# Side-chain replacements in a minibinder against a Flavobacteriia four helix bundle protein

The target was a four helix bundle protein from Flavobacteriia.

Target sequence: MNTKTPKHLEHKATELERLSNALAGYFYYDYELLKGYKYWNFNHSILHSLIGDSKELLSSLKHLSFVHNLEERKNILNFINCIGKNIHGYCRGLEYHSKSPQDYLDAYRNEVKQFMLLFQKWSKTSGPAQ

Starting binder sequence: PTKEELIEFLIDFMEEGVENVYNVLKLIEESIENGNFSRALKLIRYLIKKIEDRVEILKNYIKEIEE

Here is the predicted structure of the unmutated complex.
Amino acid sequence: MNTKTPKHLEHKATELERLSNALAGYFYYDYELLKGYKYWNFNHSILHSLIGDSKELLSSLKHLSFVHNLEERKNILNFINCIGKNIHGYCRGLEYHSKSPQDYLDAYRNEVKQFMLLFQKWSKTSGPAQ
Amino acid sequence: PTKEELIEFLIDFMEEGVENVYNVLKLIEESIENGNFSRALKLIRYLIKKIEDRVEILKNYIKEIEE
């Protein structure tokens, strides 16, 4: 059984981190020009969490290549799945205010969905399977 | 969004937050047991930042519901 994380998964996780930073930049410009400072702290905290989760997802995915203990692998795989759920919740939170940059959010959501599908397919064949 | 939608977001956000904290704490414990103190420290810093952000988000949800 191959426990090494595929390079295409690592590449996609790297792209997710890059896209999360780009999304944050878009929100900062939109709020500065058009919208209320009333929701600045809310969106800022969500975007901070989004970026942090994207970084930790990539870090955990890379670490997984060096982990052979079945219990530890299972916990890391579960953590990555939880990050996927968190990110969808963050996107819902960003949409909470009607002026979100929907095109960028949709693109980001699609990239996350695509990563999670590939990740889950790979983890089913190379994880503890159990 | 309606008040019911805000409460639903708050509940979902709280549940996801608790699950995430628990899972990260397990990873921290395993890293320490395996002598990977560098990874344990990185995860601790991630968790602190996560909790700070979640507290701010919760404050805003509660404030919106109370209006």

All structures and effects on binding were computed rather than measured, and may be mistaken.

## 1. Mutant p.Asp53Pro

What p.Asp53Pro produced was weaker predicted binding to the target. Asp53, in binder helix 2, had lain against target Ser45 and His48 and hydrogen-bonded to target Ser49; proline kept only the Ser45 contact. Helix 1 also exchanged several contacts. The lost hydrogen bonds and proline's tendency to distort helices were plausible causes. The starting design remained the parent sequence, the best design so far and the basis for comparison.

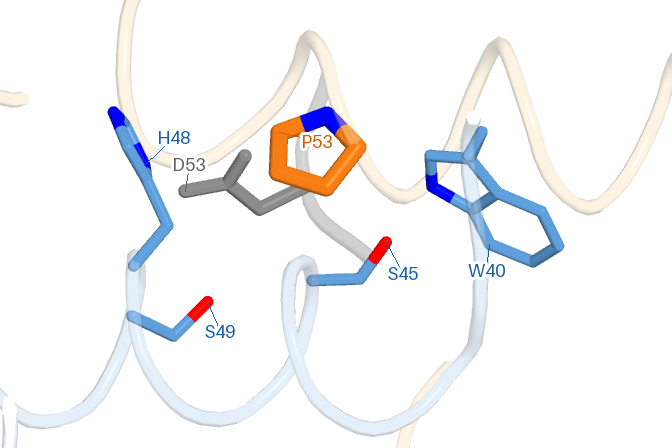
Binder p.Asp53Pro, with the old side chain in gray, the new one in orange, and target Trp40, Ser45, His48 and Ser49 in blue. Only one of the repeated predictions is pictured each time, with dashes for its possible hydrogen bonds; the text counts only contacts that most of the models share.

## 2. Mutant p.Phe9Tyr/p.Glu30Asp

With p.Phe9Tyr/p.Glu30Asp, the modelled hold of the binder on the target tightened. In binder helix 1, Tyr9 stayed against target Arg92 but left Tyr96. Binder Asp30 retained the hydrogen bond to target Asn75, and its shorter side chain may have eased repulsion from target Glu72. Binder Arg39 and Asn60 also gained hydrogen bonds to target Ser60 and His97, respectively. Neither replacement could be credited alone, and both entered the parent sequence.

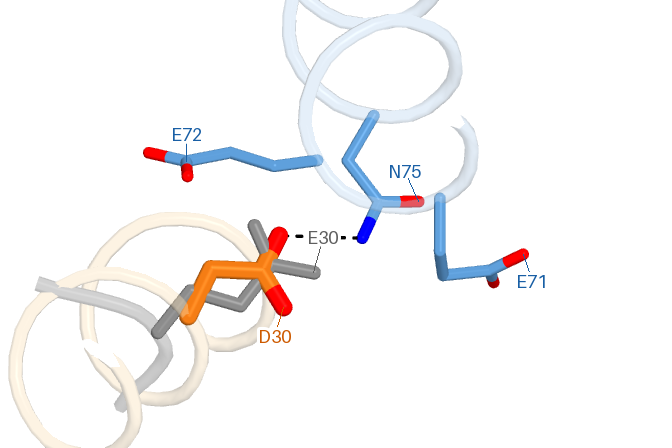
Binder p.Glu30Asp with target Glu71, Glu72 and Asn75.

## 3. Mutant p.Glu64Asp

The replacement p.Glu64Asp probably made little difference to binding, as modelled. Near the end of binder helix 2, Glu64 had hydrogen-bonded to target Tyr39 and rested against Tyr39 and His97. Aspartate bonded to target Tyr96 instead, apparently an even exchange of one tyrosine partner for another. The parent sequence kept Glu64.

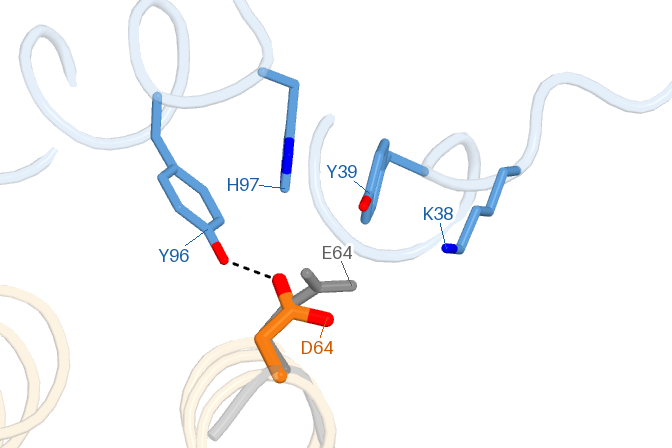
Binder p.Glu64Asp with target Lys38, Tyr39, Tyr96 and His97.

## 4. Mutant p.Asn60Val

For p.Asn60Val, the predicted consequence was that binding held. Asn60 in binder helix 2 had contacted target Phe42 and hydrogen-bonded to His97. Valine gave up that bond but settled against target Tyr39, Phe42 and His97, while binder Glu56 lost contact with target Asn41 and Ser45. The added nonpolar contact may have offset these losses. Valine was not carried forward.

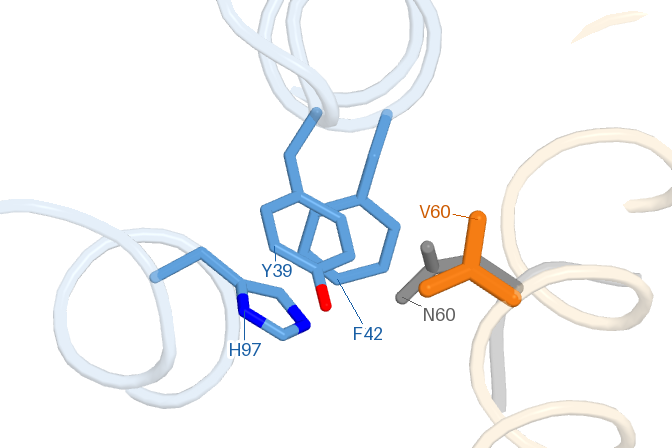
Binder p.Asn60Val beside target Tyr39, Phe42 and His97.

## 5. Mutant p.Arg54Ser

The effect of p.Arg54Ser on affinity was expected to be negligible. Arg54 had reached from binder helix 2 to form a hydrogen bond with target Tyr90, whereas the much shorter serine made no persistent contact with the target. That bond therefore seemed to contribute little on balance. The parent sequence was unchanged.

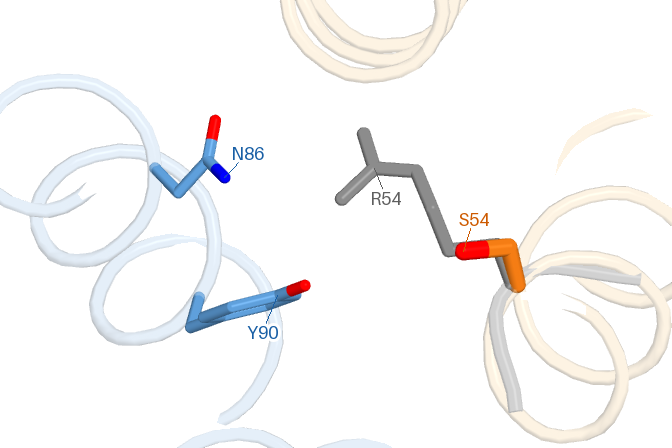
Binder p.Arg54Ser with target Asn86 and Tyr90.

## 6. Mutant p.Phe13Lys

Here p.Phe13Lys was examined. Predicted binding to the target was diminished by it. Phe13 in binder helix 1 had rested against target Tyr90, but lysine only grazed Gly89 and Tyr90. Losses elsewhere included the salt bridge from binder Asp12 to target Arg92 and the hydrogen bond from binder Asn60 to target His97. A flexible, charged side chain was probably a poor substitute for a ring on this aromatic surface. Phe13 was retained.

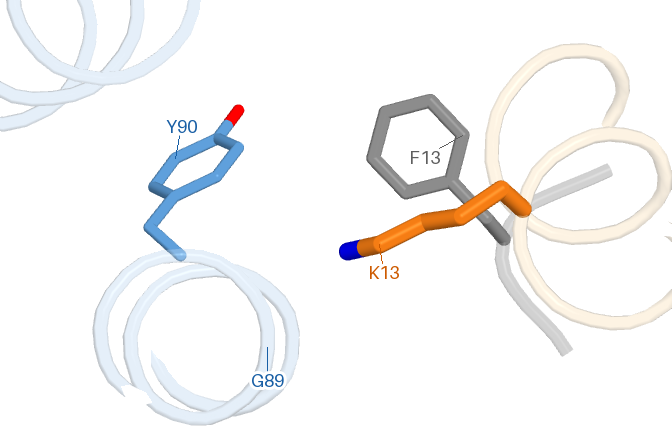
Binder p.Phe13Lys beside target Gly89 and Tyr90.

## 7. Mutant p.Asn60Asp

What p.Asn60Asp produced in the prediction was essentially unaltered binding. Aspartate, close to asparagine in size and shape, preserved both the contact with target Phe42 and the hydrogen bond to His97, which may explain why the added charge was tolerated. Nearby in helix 2, binder Asp53 gained a hydrogen bond to the backbone of target Ser49, and binder Glu56 lost its contacts. The parent sequence kept Asn60.

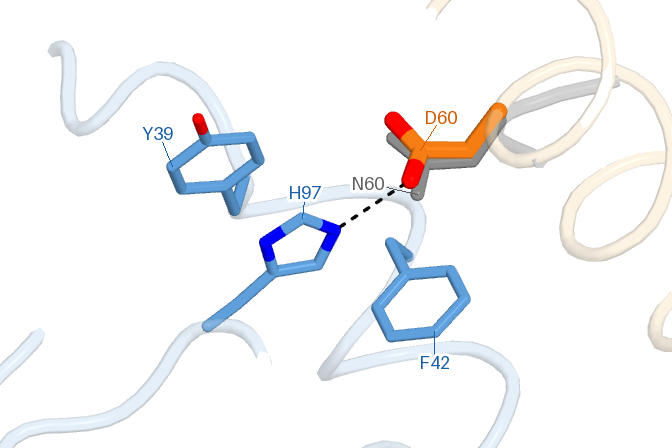
Binder p.Asn60Asp with target Tyr39, Phe42 and His97.

## 8. Mutant p.Asp53Asn/p.Glu56His

With p.Asp53Asn/p.Glu56His, the computed hold on the target was about the same. In binder helix 2, Asn53 maintained hydrogen bonds to target His48 and Ser49, although it no longer lay closely against His48. Binder His56 only brushed target Ser45, where glutamate had met both Asn41 and Ser45. Hydrogen bonding thus appeared more important than charge at binder position 53. Neither replacement was adopted.

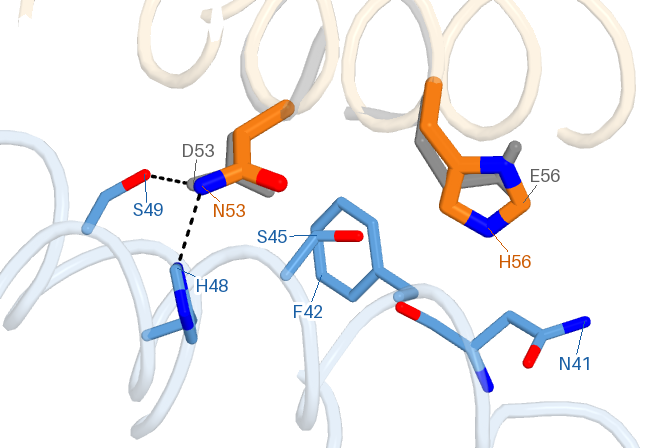
Binder p.Asp53Asn/p.Glu56His with target Asn41, Phe42, Ser45, His48 and Ser49.

## 9. Mutant p.Asn23Ala

The replacement p.Asn23Ala was predicted to improve binding. Asn23 in binder helix 1 had made only marginal contact with target Asn78 and Cys82, whereas alanine sat against target Phe79. A salt bridge also formed between binder Lys42 and target Glu56. A small, helix-favoring, nonpolar residue probably suited this patch better than an amide with no hydrogen-bond partner on the target. Ala23 joined the parent sequence.

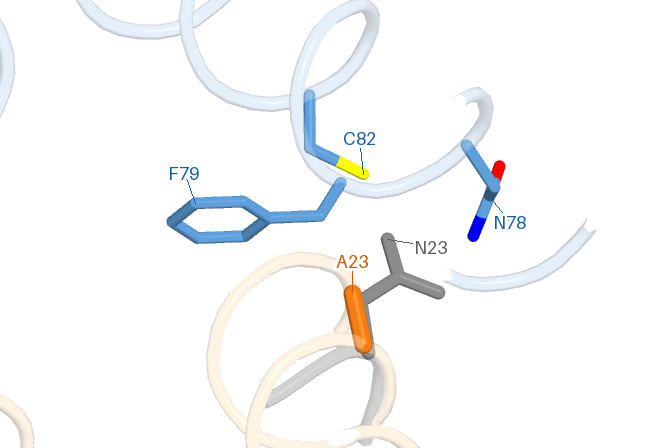
Binder p.Asn23Ala beside target Asn78, Phe79 and Cys82.

## 10. Mutant p.Tyr9Phe/p.Asn60His

For p.Tyr9Phe/p.Asn60His, the computed consequence was that binding stayed level. Binder position 9 contacted target Arg92 with or without its hydroxyl group. Binder His60 kept the contact with target Phe42, and both touched and hydrogen-bonded to His97. Losses elsewhere, including a salt bridge from binder Glu67 to target Lys38, may have cancelled any benefit. The parent sequence took neither replacement.

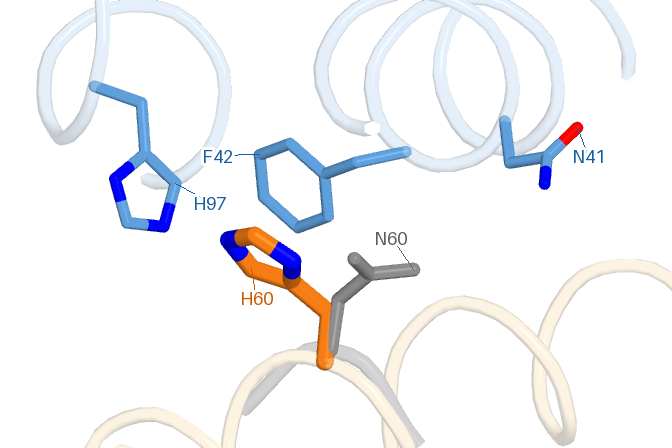
Binder p.Asn60His with target Asn41, Phe42 and His97.

## 11. Mutant p.Leu27Met/p.Leu43Asn

The expected effect of p.Leu27Met/p.Leu43Asn on affinity was essentially nil. In binder helix 1, methionine covered the same target residues as leucine (Asn75, Ile76 and Phe79), consistent with their similar hydrophobic character. In helix 2, Asn43 largely withdrew from target Glu56. Binder Asn20 gained a hydrogen bond to target Asn86, while binder Asp53 lost contact with target Ser45. Both leucines were retained.

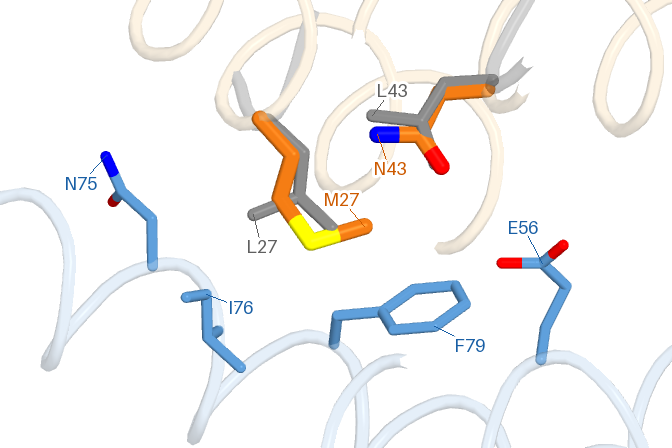
Binder p.Leu27Met/p.Leu43Asn with target Glu56, Asn75, Ile76 and Phe79.

## 12. Mutant p.Glu19Asp

Here p.Glu19Asp was examined. Modelled binding was largely unaffected by it. Glu19 in binder helix 1 had formed a salt bridge with target Lys85; the shorter aspartate lost it and scarcely reached target Cys82. The bridge apparently added little, as often happens when water competes for the charged groups. The parent sequence kept Glu19.

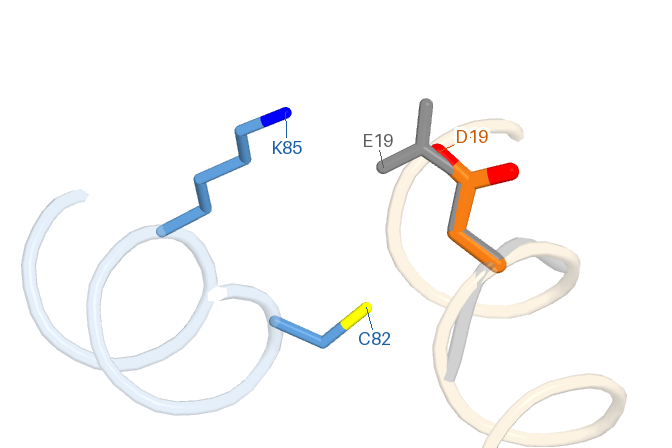
Binder p.Glu19Asp beside target Cys82 and Lys85.

## 13. Mutant p.Lys50Phe

What p.Lys50Phe produced was tighter predicted binding. Lys50 in binder helix 2 had formed a salt bridge with target Asp53 and a hydrogen bond with Tyr90, whereas phenylalanine only skimmed target Asp53, Asn86 and Tyr90. Elsewhere, binder Phe13 gained contact with target Gly89, and binder Asn20 hydrogen-bonded to target Asn86. The contacts did not clearly explain the gain, although the cost of partly burying a charge may have been removed. Phe50 entered the parent sequence.

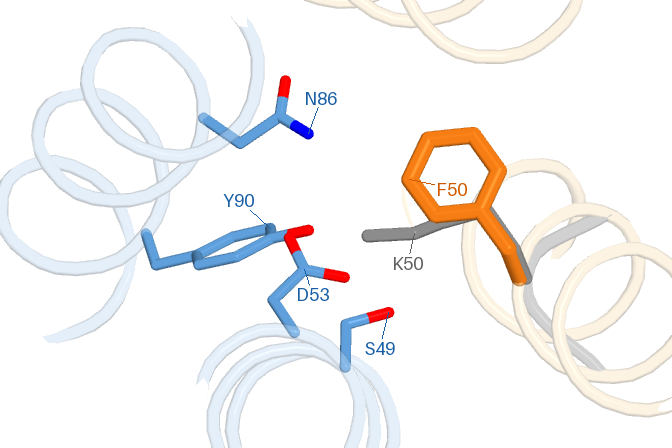
Binder p.Lys50Phe with target Ser49, Asp53, Asn86 and Tyr90.

## 14. Mutant p.Asp53Asn

With p.Asp53Asn alone, the predicted hold on the target was practically unchanged. Like aspartate, asparagine lay against target Ser45 and His48 and hydrogen-bonded to His48 and Ser49. Binder Arg54 also gained a hydrogen bond to target Asn86. The result supported the inference from mutant 8 that binder position 53 did not need a negative charge. Asp53 stayed in the parent sequence.

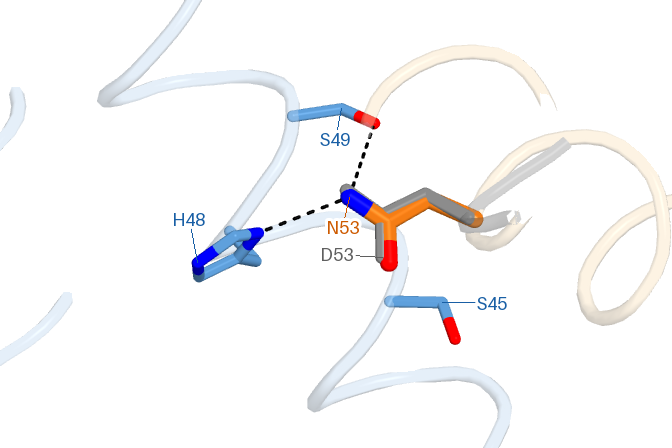
Binder p.Asp53Asn with target Ser45, His48 and Ser49.

## 15. Mutant p.Lys26Gln

The replacement p.Lys26Gln made no appreciable difference to computed binding. Lysine and glutamine both extended from binder helix 1 to rest against target Asn75, suggesting that a long polar side chain served there whether charged or neutral. Glutamine was not carried forward.

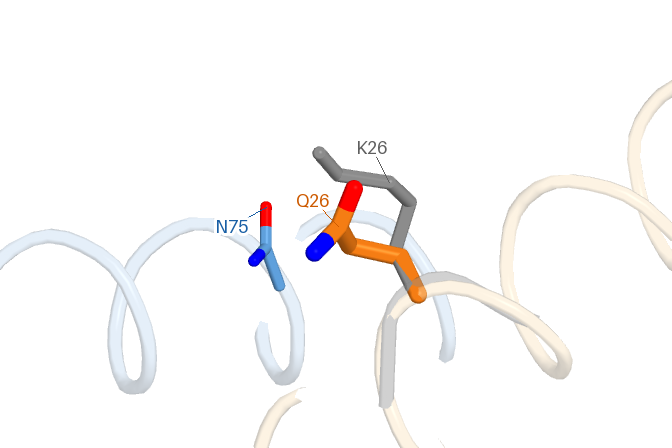
Binder p.Lys26Gln beside target Asn75.

## 16. Mutant p.Tyr9Gln

For p.Tyr9Gln, the modelled consequence was that binding held steady. Tyrosine in binder helix 1 had leaned on target Arg92, and glutamine met target Tyr96 instead, while binder Glu64 lost contact with target His97. An aromatic ring thus seemed dispensable at binder position 9. The parent sequence kept Tyr9.

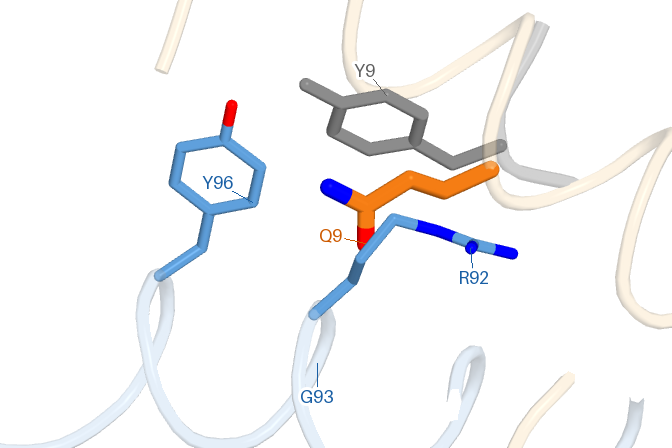
Binder p.Tyr9Gln with target Arg92, Gly93 and Tyr96.

## 17. Mutant p.Asn20Phe

The predicted effect of p.Asn20Phe on affinity was detrimental. Asn20 in binder helix 1 had hydrogen-bonded to target Asn86. Phenylalanine lost that bond and spread across target Phe79, Cys82, Ile83 and Asn86. Binder Ala23 lost contact with target Phe79, and binder Arg54 switched its hydrogen bond from target Tyr90 to Asn86. Despite its broader contact, the bulky ring may have disturbed the fit of its neighbors. Asn20 was retained.

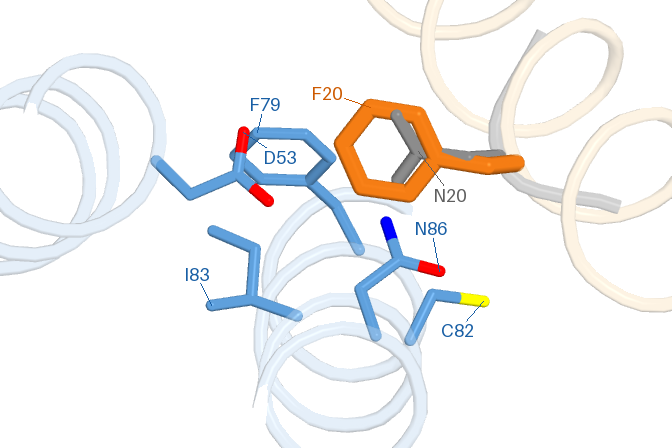
Binder p.Asn20Phe with target Asp53, Phe79, Cys82, Ile83 and Asn86.

## 18. Mutant p.Glu64Arg

Here p.Glu64Arg was examined. Predicted binding was scarcely affected by it. Glutamate in binder helix 2 had hydrogen-bonded to target Tyr96 and touched His97. Arginine lay among target Tyr39, Phe42, Tyr96 and His97 and hydrogen-bonded to His97. Together with mutant 3, this suggested that the aromatic cluster accepted hydrogen-bonding partners of either charge. The parent sequence was unchanged.

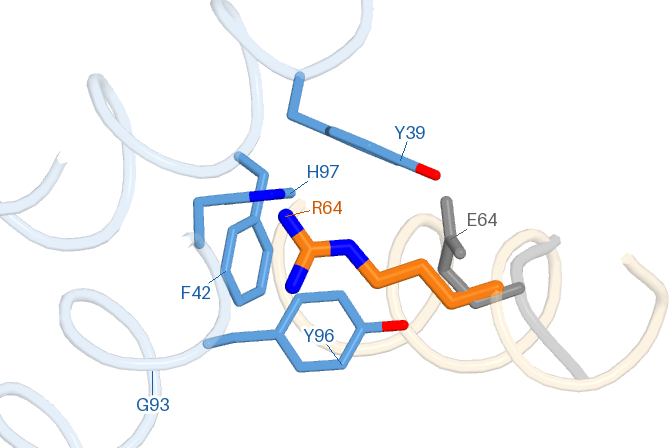
Binder p.Glu64Arg with target Tyr39, Phe42, Tyr96 and His97.

## Final design and target preferences

The best design carried p.Phe9Tyr/p.Asn23Ala/p.Glu30Asp/p.Lys50Phe. It was predicted to bind far better than the starting design, and its interface was modelled with confidence.

Final binder sequence: PTKEELIEYLIDFMEEGVENVYAVLKLIEDSIENGNFSRALKLIRYLIKFIEDRVEILKNYIKEIEE

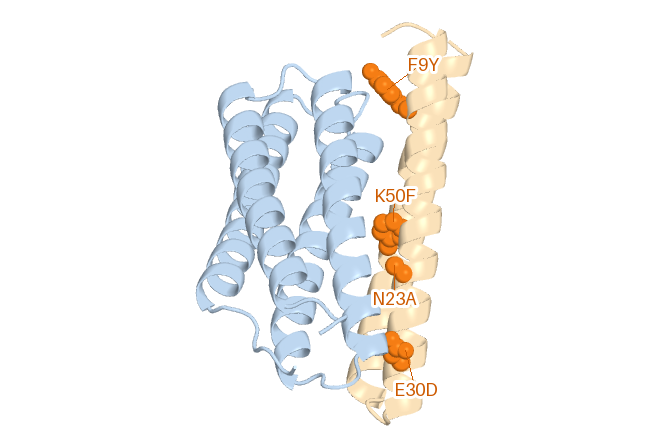
The whole final complex, with the target in pale blue, the binder in pale orange and side chains that differ from the start as orange spheres.

The predictions favored a binder whose two helices covered the target's aromatic surfaces with nonpolar side chains. Binder Phe13 met target Gly89 and Tyr90, while binder Ala23, Val24, Leu27 and Tyr46 surrounded target Phe79, and binder Ile57 and Tyr61 met target Phe42. Of these, Val24, Tyr46, Ile57 and Tyr61 were never replaced, so their importance was inferred from contacts alone. The preferred binder residues included a ring at position 13, a small nonpolar residue at 23, and phenylalanine over lysine at 50.

Among polar contacts, the predictions favored compact hydrogen-bonding side chains: asparagine at binder position 20 for target Asn86, and aspartate or asparagine at binder position 53 for target His48 and Ser49. Binder Asp30, near target Glu72 and Asn75, was favored as part of a pair with Tyr9 and was never tested alone. Binder positions 9, 19, 26, 54, 60 and 64 tolerated the alternatives tried, and neither a salt bridge nor broader contact reliably meant tighter predicted binding. The choices to avoid in the binder, according to the predictions, were proline within helix 2 at position 53, lysine in place of the ring at 13, and a bulky aromatic residue at 20.